# Shaping a Nanobody Against a Cathepsin Propeptide Inhibitor Domain

The target is a cathepsin propeptide inhibitor domain-containing protein from the nematode Panagrolaimus, and the sequence used may be just one domain of it.

Target sequence: MSNDHKNDKEWQDYKQKFDKSYPDEETEKQRYQIYKKNVEENETHNKRFEDGKETYQRGINQFTDKEPHEVC

The binder is a nanobody of 120 residues.

Starting sequence: DVQLVESGGGLVQPGGSLRLSCAASGDTFGIDTMGWYRQAPGKQRELVATITYGGTIEYADSVKGRFTISRDNAKNTVYLQMNSLRPEDTAVYYCNATPLGRPPYNAIYWGQGTLVTVSS

Predicted structure:
């Protein structure tokens, strides 16, 4: 696994904003990949919102580093 | 879904006042933060003020001391009292609302906007 998360300013800003602390770097890499996937899905949804095809936007919050099953 | 309806915009002279209202309706369970944003012609939408369900408030520096945000949780309504208005406050003002850790967890609901024009 690469260290791309260390060079991603948006990810570093996200961790600081939401006070994220992970037990080790391996866990952080996994959370980073989840974060990236969720951000991409938000962007796809938000393009549909801009086109008038959705009624709400999706945003970044304390759950953006989590899989859907973890947010029940 | 949640629907937000802004009202109270209009034409006002510099130094004047306006009060904006934004009422949330529909599935309003779990709405925590409500806020006001504005978009002037040719500019990006910018934060004006936010207020949480518990009453925590944030203002943009450009409006501190002139604008006051308040909220009626029973009516799911947020207000923006705008005093000492300036031509640079001219914009479409938008209300938004966001949930706190409840489905849909990442939604941001927006109103359609209300136009405020400050001109002599």
């Amino acid at each position: 696994m690469s260290n791309d998360h260390k060079n991603d300013k948006e990810w570093q800003d996200y961790k600081q904003k939401f006070d994220k602390s992970y037990p080790d770097e391996e866990t952080e890499k996994q959370r980073y990949q989840i974060y990236k996937k969720n951000v991409e899905e938000n962007e796809t949804h938000n393009k549909r919102f801009e086109d008038g095809k959705e009624t709400y936007q999706r945003g970044i919050n304390q759950f953006t580093d989590k899989e859907p099953h973890e947010v029940c | 879904d949640v629907q937000l309806v802004e009202s109270g915009g209009g034409l006002v002279q510099p130094g004047g006042s306006l009060r904006l209202s934004c009422a949330a309706s529909g599935d309003t369970f779990g709405i925590d933060t409500m806020g006001w944003y504005r978009q002037a012609p040719g500019k990006q939408r910018e934060l004006v003020a936010t207020i949480t369900y518990g009453g925590t408030i944030e203002y943009a520096d450009s409006v501190k001391g002139r604008f006051t945000i308040s909220r009626d949780n029973a009516k799911n309504t947020v207000y923006l009292q705008m005093n000492s208005l300036r031509p640079e406050d001219t914009a479409v003002y938008y209300c938004n609302a966001t949930p706190l850790g409840r489905p849909p967890y990442n939604a941001i609901y927006w109103g359609q906007g209300t136009l405020v024009t400050v001109s002599s």

The target's site comprises a short strand (Gln57, Arg58, Gly59), flanking loop residues (Thr55, Tyr56, Ile60, Asn61, Phe63, Thr64, Lys66) and helical residues (Asn38, Asn42, Phe49, Val71). Numbering runs sequentially along each chain and follows no antibody scheme.

All structures and binding outcomes here are computed predictions, not assay results. Each design places substitutions in the current lead, the best binder so far. Initially this is the starting nanobody, which has no reliably modelled position on the target.

## Design 1

Ala107→Asn and Ile108→Leu alter the binder's third complementarity-determining loop, CDR3, where neither original residue has assignable contacts. The pair yields a binder predicted to grip the target less firmly than the current lead. Its placement is also uncertain, so no contact explains the decline. The starting sequence is kept.

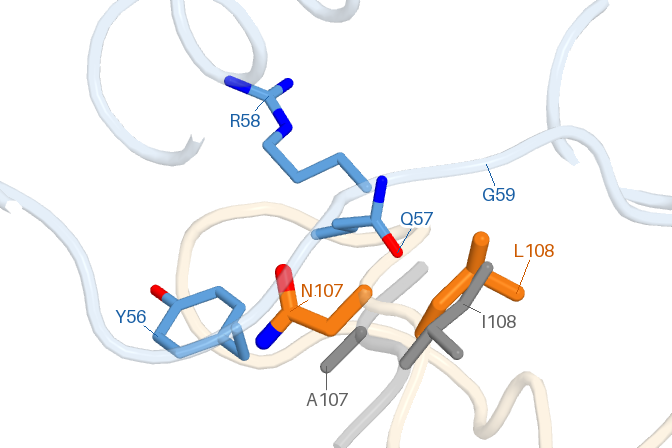
Ala107→Asn and Ile108→Leu near target Tyr56, Gln57, Arg58 and Gly59, with old side chains gray, new ones orange and target residues blue. These views use one predicted model apiece and draw its polar contacts as dashes; some don't hold up in repeat predictions, and the text doesn't count them.

## Design 2

Ile57→Thr in the binder's CDR2 accompanies Pro104→Asn in CDR3, again with no established contacts beforehand. The pair appears beneficial to predicted binding and becomes the current lead.

A defined complex now emerges. Asn104 hydrogen-bonds to target Asn38 and the backbone of Lys66, rests against Phe63, and uses its own backbone to bond to Thr64. Binder Thr57 makes no lasting contact. An amide can both donate and accept hydrogen bonds, so Asn104 plausibly helps settle the loop, although neither substitution is tested alone.

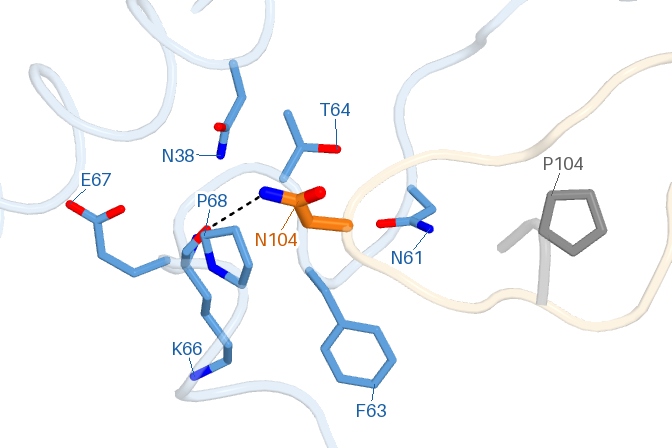
Pro104→Asn among target Asn38, Phe63, Thr64 and Lys66, with the old binder superposed on the new.

## Design 3

Next come Ile108→Ser and Tyr109→Trp. Binder Ile108 lies against target Gln57 and pairs with it backbone to backbone, while Tyr109 leans on target Tyr56. The computed effect on binding is strongly negative, and the current lead stands. The variant cannot be placed reliably. Serine may supply too little nonpolar surface, or tryptophan too much bulk.

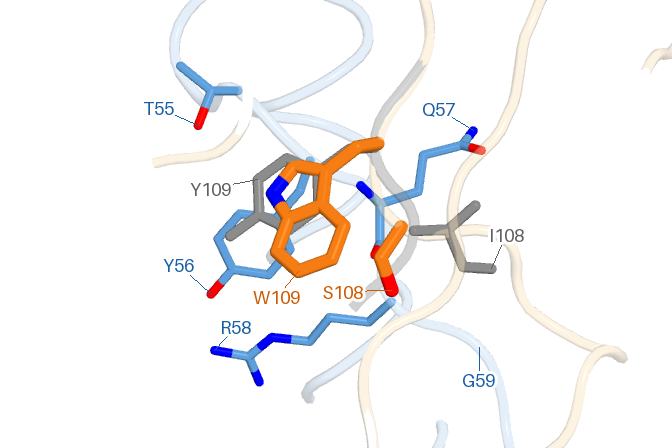
Ile108→Ser and Tyr109→Trp beside target Tyr56 and Gln57.

## Design 4

Asn104→Glu replaces the binder amide that bonds to target Asn38 and Lys66, and Tyr109→Thr replaces the ring against target Tyr56. The predicted verdict is a large loss, so neither is kept. No dependable complex results. Glutamate's side chain cannot donate a hydrogen bond to a backbone carbonyl and threonine offers no ring, and either could matter.

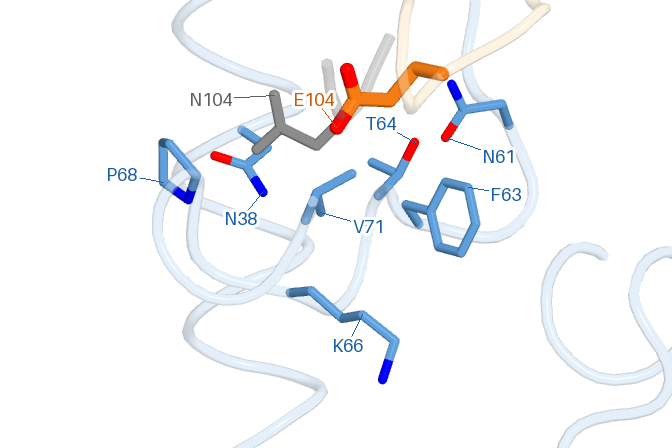
Asn104→Glu near target Asn38, Phe63, Thr64 and Lys66.

## Design 5

Asn104→Lys changes the same amide beside target Phe63, while Ile108→His changes the residue lying on target Gln57. This binder is expected to bind far less avidly than the current lead and is set aside. Its position is unresolved. Both charges have now fared poorly at 104, but each came with a second substitution, so charge is only a suspect.

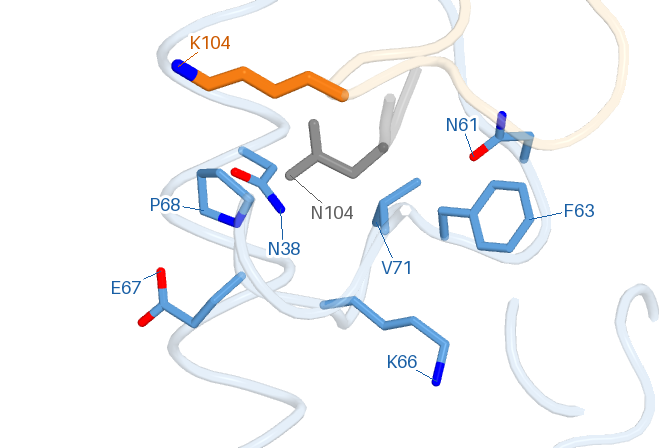
Asn104→Lys near target Asn38, Asn61, Phe63 and Lys66.

## Design 6

Tyr105→Phe and Tyr109→Leu each remove a hydroxyl from CDR3. Binder Tyr105 packs against target Arg58 and bonds through its backbone to Asn61, and Tyr109 contacts target Tyr56. The resulting binder is predicted to grip much less firmly, leaving the current lead unchanged. No clear arrangement survives. Since phenylalanine preserves the ring at 105, the missing ring at 109 is a plausible cause, though the hydroxyls may also count.

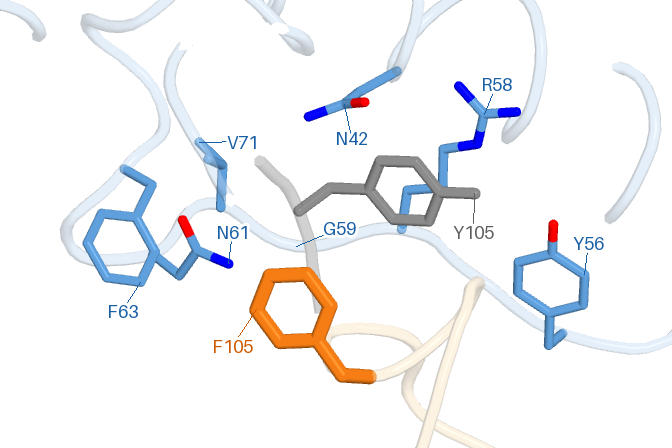
Tyr105→Phe near target Asn42, Arg58, Gly59 and Asn61.

## Design 7

Thr52→Ser changes a CDR2 residue with no persistent target contact. Asn104→Pro restores the starting residue in place of the one engaging target Asn38, Phe63, Thr64 and Lys66. The pair appears detrimental to modelled binding and is not retained.

The binder shifts on the target. Pro104 now meets target Tyr56, while Ser52 remains unengaged. Binder Tyr105 leaves target Arg58 for Phe63 and Val71, and binder Asn106 trades its hydrogen bond to target Asn61 for one to Asn42. In this sequence, the asparagine at 104 may help hold the loop in register.

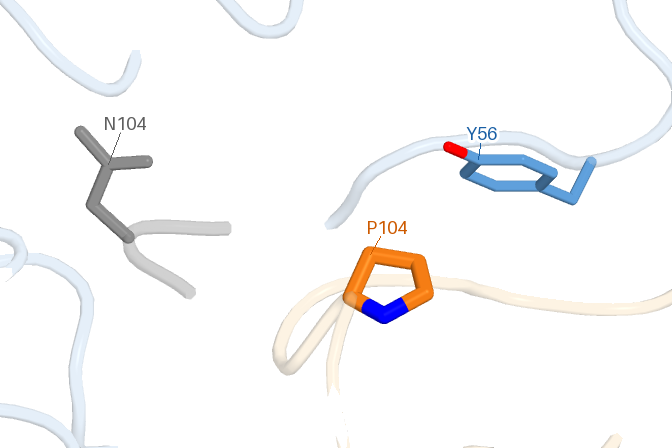
Asn104→Pro beside target Tyr56, with the old binder superposed on the new.

## Design 8

Ile108→Met and Tyr109→Ile alter the binder residues resting on target Gln57 and Tyr56, respectively. The predicted effect on binding is sharply negative, and both are dropped. The model finds no trustworthy placement. Both newcomers are hydrophobic, which suggests that shape matters here as well: methionine lacks isoleucine's branching, and isoleucine lacks tyrosine's flat face.

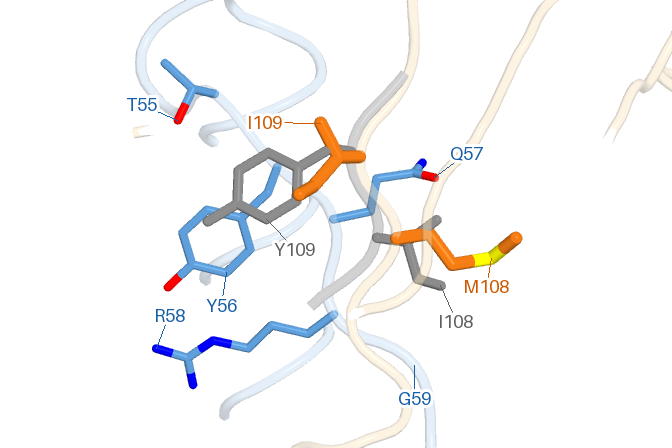
Ile108→Met and Tyr109→Ile beside target Tyr56, Gln57 and Arg58.

## Design 9

Tyr105→Ala shortens the binder side chain against target Arg58, and Ile108→Thr puts a polar group where isoleucine meets target Gln57. The computed verdict is a heavy loss, and the current lead stays. The complex becomes ill defined. Threonine keeps the branching that suits an extended backbone, so reduced packing surface at one or both positions is a reasonable explanation.

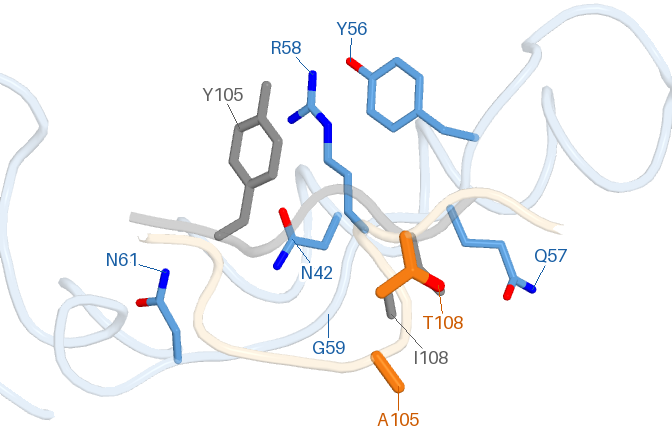
Tyr105→Ala and Ile108→Thr along target Gln57, Arg58, Gly59 and Asn61.

## Design 10

Pro103→Tyr replaces a binder residue that only grazes target Asn61, Phe63 and Val71. Asn104→Thr replaces its neighbour, which bonds to target Asn38, Thr64 and Lys66. By prediction, this variant should bind far less avidly than the current lead, and it goes no further. Its contacts cannot be assigned. Threonine may fall short of the amide's partners, or tyrosine may fit poorly at 103.

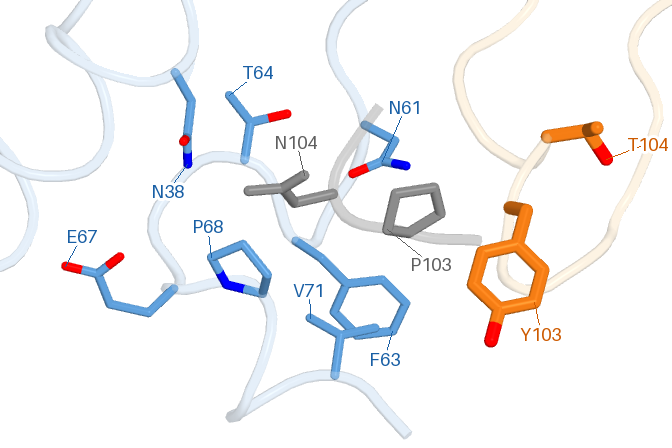
Pro103→Tyr and Asn104→Thr near target Asn38, Asn61, Phe63 and Val71.

## Design 11

Tyr105→Leu changes the binder's contact with target Arg58. Asn106→Gly acts on a residue that pairs with the backbone of target Gly59 and hydrogen-bonds to Asn61. Together they yield a much weaker predicted grip, so the current lead remains. No convincing complex is found. Glycine removes the amide and loosens the backbone, which could unsettle the strand pairing, but the lost ring may contribute too.

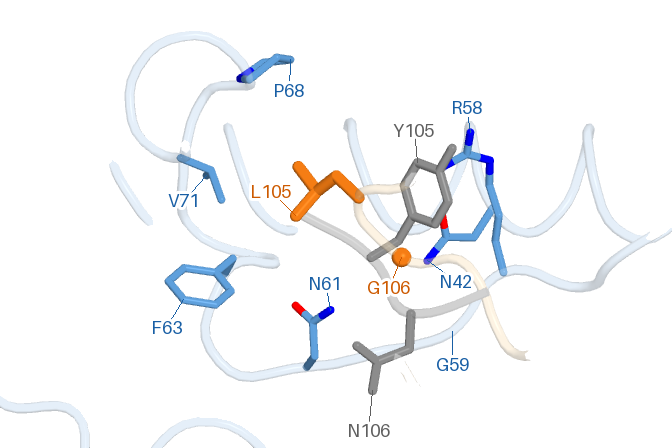
Tyr105→Leu and Asn106→Gly near target Arg58, Gly59 and Asn61.

## Design 12

Asn104→Ser shortens the binder residue reaching target Asn38 and Lys66, and Tyr105→Leu again changes the one against target Arg58. The pair appears highly detrimental to predicted binding and is discarded. The binder's position is indeterminate. Leucine at 105 has now fared poorly with different partners, which hints that an aromatic face suits the arginine better.

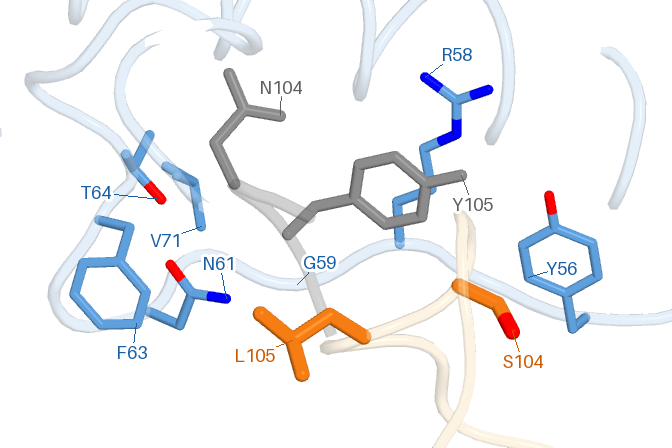
Asn104→Ser and Tyr105→Leu near target Arg58, Asn61, Phe63 and Thr64.

## Design 13

Ala107→Tyr and Ile108→Tyr put rings where the binder touches target Tyr56 and Gln57, respectively. The modelled effect on binding is severely negative, and neither is adopted. The variant has no dependable placement. Adjacent large side chains may crowd the target's strand and prevent the backbones from pairing.

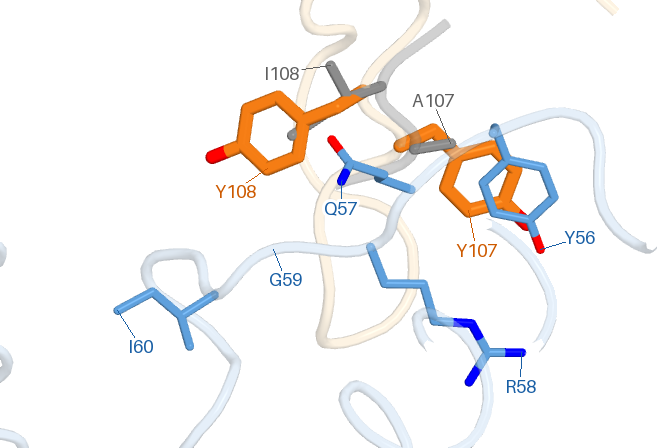
Ala107→Tyr and Ile108→Tyr beside target Tyr56, Gln57, Arg58 and Gly59.

## Design 14

Tyr105→His sets a smaller ring in the binder position facing target Arg58, and Ile108→Gly removes the side chain lying on target Gln57. The prediction is a large loss, and the current lead is kept. The interface cannot be resolved. Glycine offers little packing and favors strands poorly, while histidine may cover the arginine less well than tyrosine.

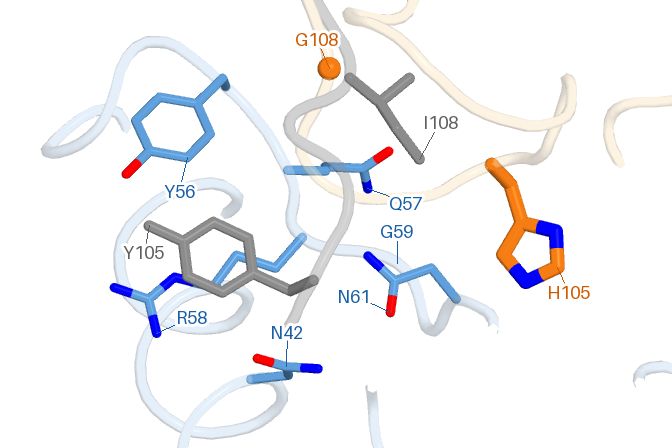
Tyr105→His and Ile108→Gly along target Gln57, Arg58, Gly59 and Asn61.

## Design 15

Pro103→Leu changes the binder residue that brushes target Asn61, Phe63 and Val71, while Ala107→Ile enlarges the one against target Tyr56. This binder is predicted to bind far more avidly and becomes the current lead.

Leu103 forms a backbone hydrogen bond to target Asn61, and Ile107 maintains the packing on Tyr56. Unlike proline, leucine has a backbone NH and more conformational freedom, either of which could permit the new bond. Isoleucine probably covers more of the ring than alanine and favors an extended backbone. The credit belongs to the pair.

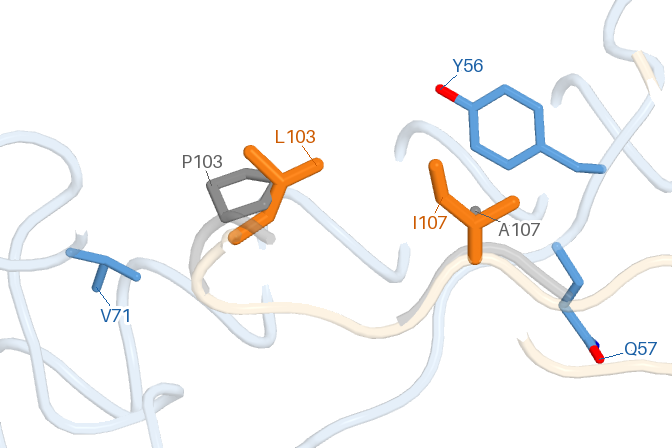
Pro103→Leu and Ala107→Ile with target Tyr56, Gln57 and Val71.

## Design 16

Thr98→Ile changes a CDR3 residue without steady target contact, and Asn104→Pro accompanies it. In the current lead, Asn104 still touches target Phe63 and bonds to Thr64 and Lys66, but no longer to Asn38. The pair yields a firmer predicted grip and becomes the current lead.

Pro104 retains only the backbone bond to target Thr64, and Ile98 stays unengaged, but binder Arg102 gains a hydrogen bond to the backbone of target Val71. Proline fared differently in design 7, so context seems to matter. With Leu103 and Ile107 perhaps securing the register, its rigidity may now help shape the loop. An indirect benefit from Ile98 is also possible.

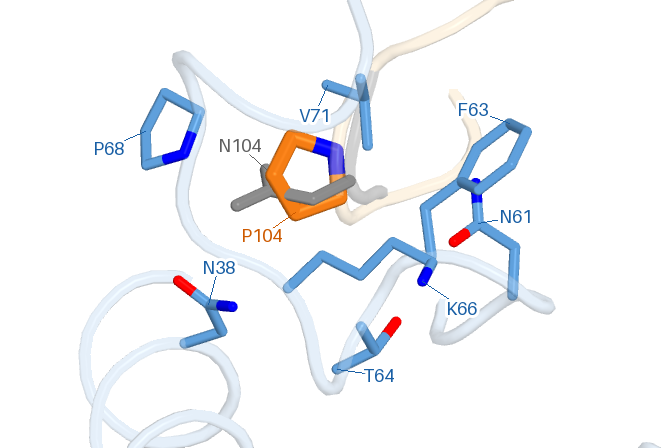
Asn104→Pro near target Asn61, Phe63, Thr64 and Val71.

## Design 17

Arg102→Leu replaces the binder residue bonded to the backbone of target Val71, and Pro104→Phe replaces the one bonded to target Thr64. The pair appears strongly detrimental to computed binding, and the current lead stands.

Leu102 only skims target Phe63 and Val71, while Phe104 packs against target Pro68 and Val71. Both hydrogen bonds are gone, and the added nonpolar contact seemingly cannot compensate.

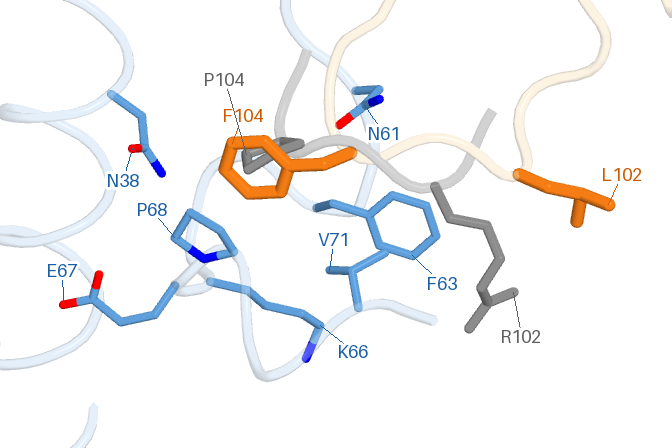
Arg102→Leu and Pro104→Phe near target Phe63, Pro68 and Val71.

## What the target asks of a binder

Design 16 is the best overall, with a confidently modelled interface and far better predicted binding than the start. It carries Ile57→Thr, Thr98→Ile, Pro103→Leu and Ala107→Ile, with position 104 back at proline.

Final sequence: DVQLVESGGGLVQPGGSLRLSCAASGDTFGIDTMGWYRQAPGKQRELVATITYGGTTEYADSVKGRFTISRDNAKNTVYLQMNSLRPEDTAVYYCNAIPLGRLPYNIIYWGQGTLVTVSS

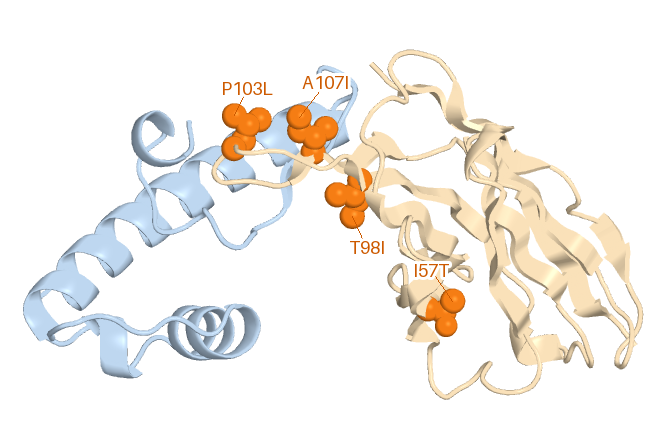
The final complex, with the target pale blue, the binder pale orange and side chains that differ from the start as orange spheres.

The predictions favor a CDR3 running along the target's strand, with binder Asn106 and Ile108 pairing backbone to backbone with target Gly59 and Gln57. Around this pairing they favor tyrosine at 105 against target Arg58, an amide at 106 for target Asn61, and branched nonpolar isoleucine at 107 and 108. Binder Ile107 and Tyr109 both pack on target Tyr56. The framework adds Trp110 against target Phe49 and Gln57, and Asp1 bonded to target Thr55, though neither is varied here.

Earlier in the loop, the predictions favor hydrogen bonds from binder Arg102 to the backbone of target Val71, and from the backbones of Leu103, Tyr105 and Pro104 to target Asn61 and Thr64. Whether asparagine or proline suits 104 seems to depend on the surrounding sequence.

They disfavor replacing Tyr105, Asn106, Ile108 or Tyr109, placing charge at 104, putting rings at both 107 and 108, and trading the hydrogen bonds at 102 and 104 for hydrophobic bulk. Because every substitution comes paired with another, these preferences are inferences from combinations.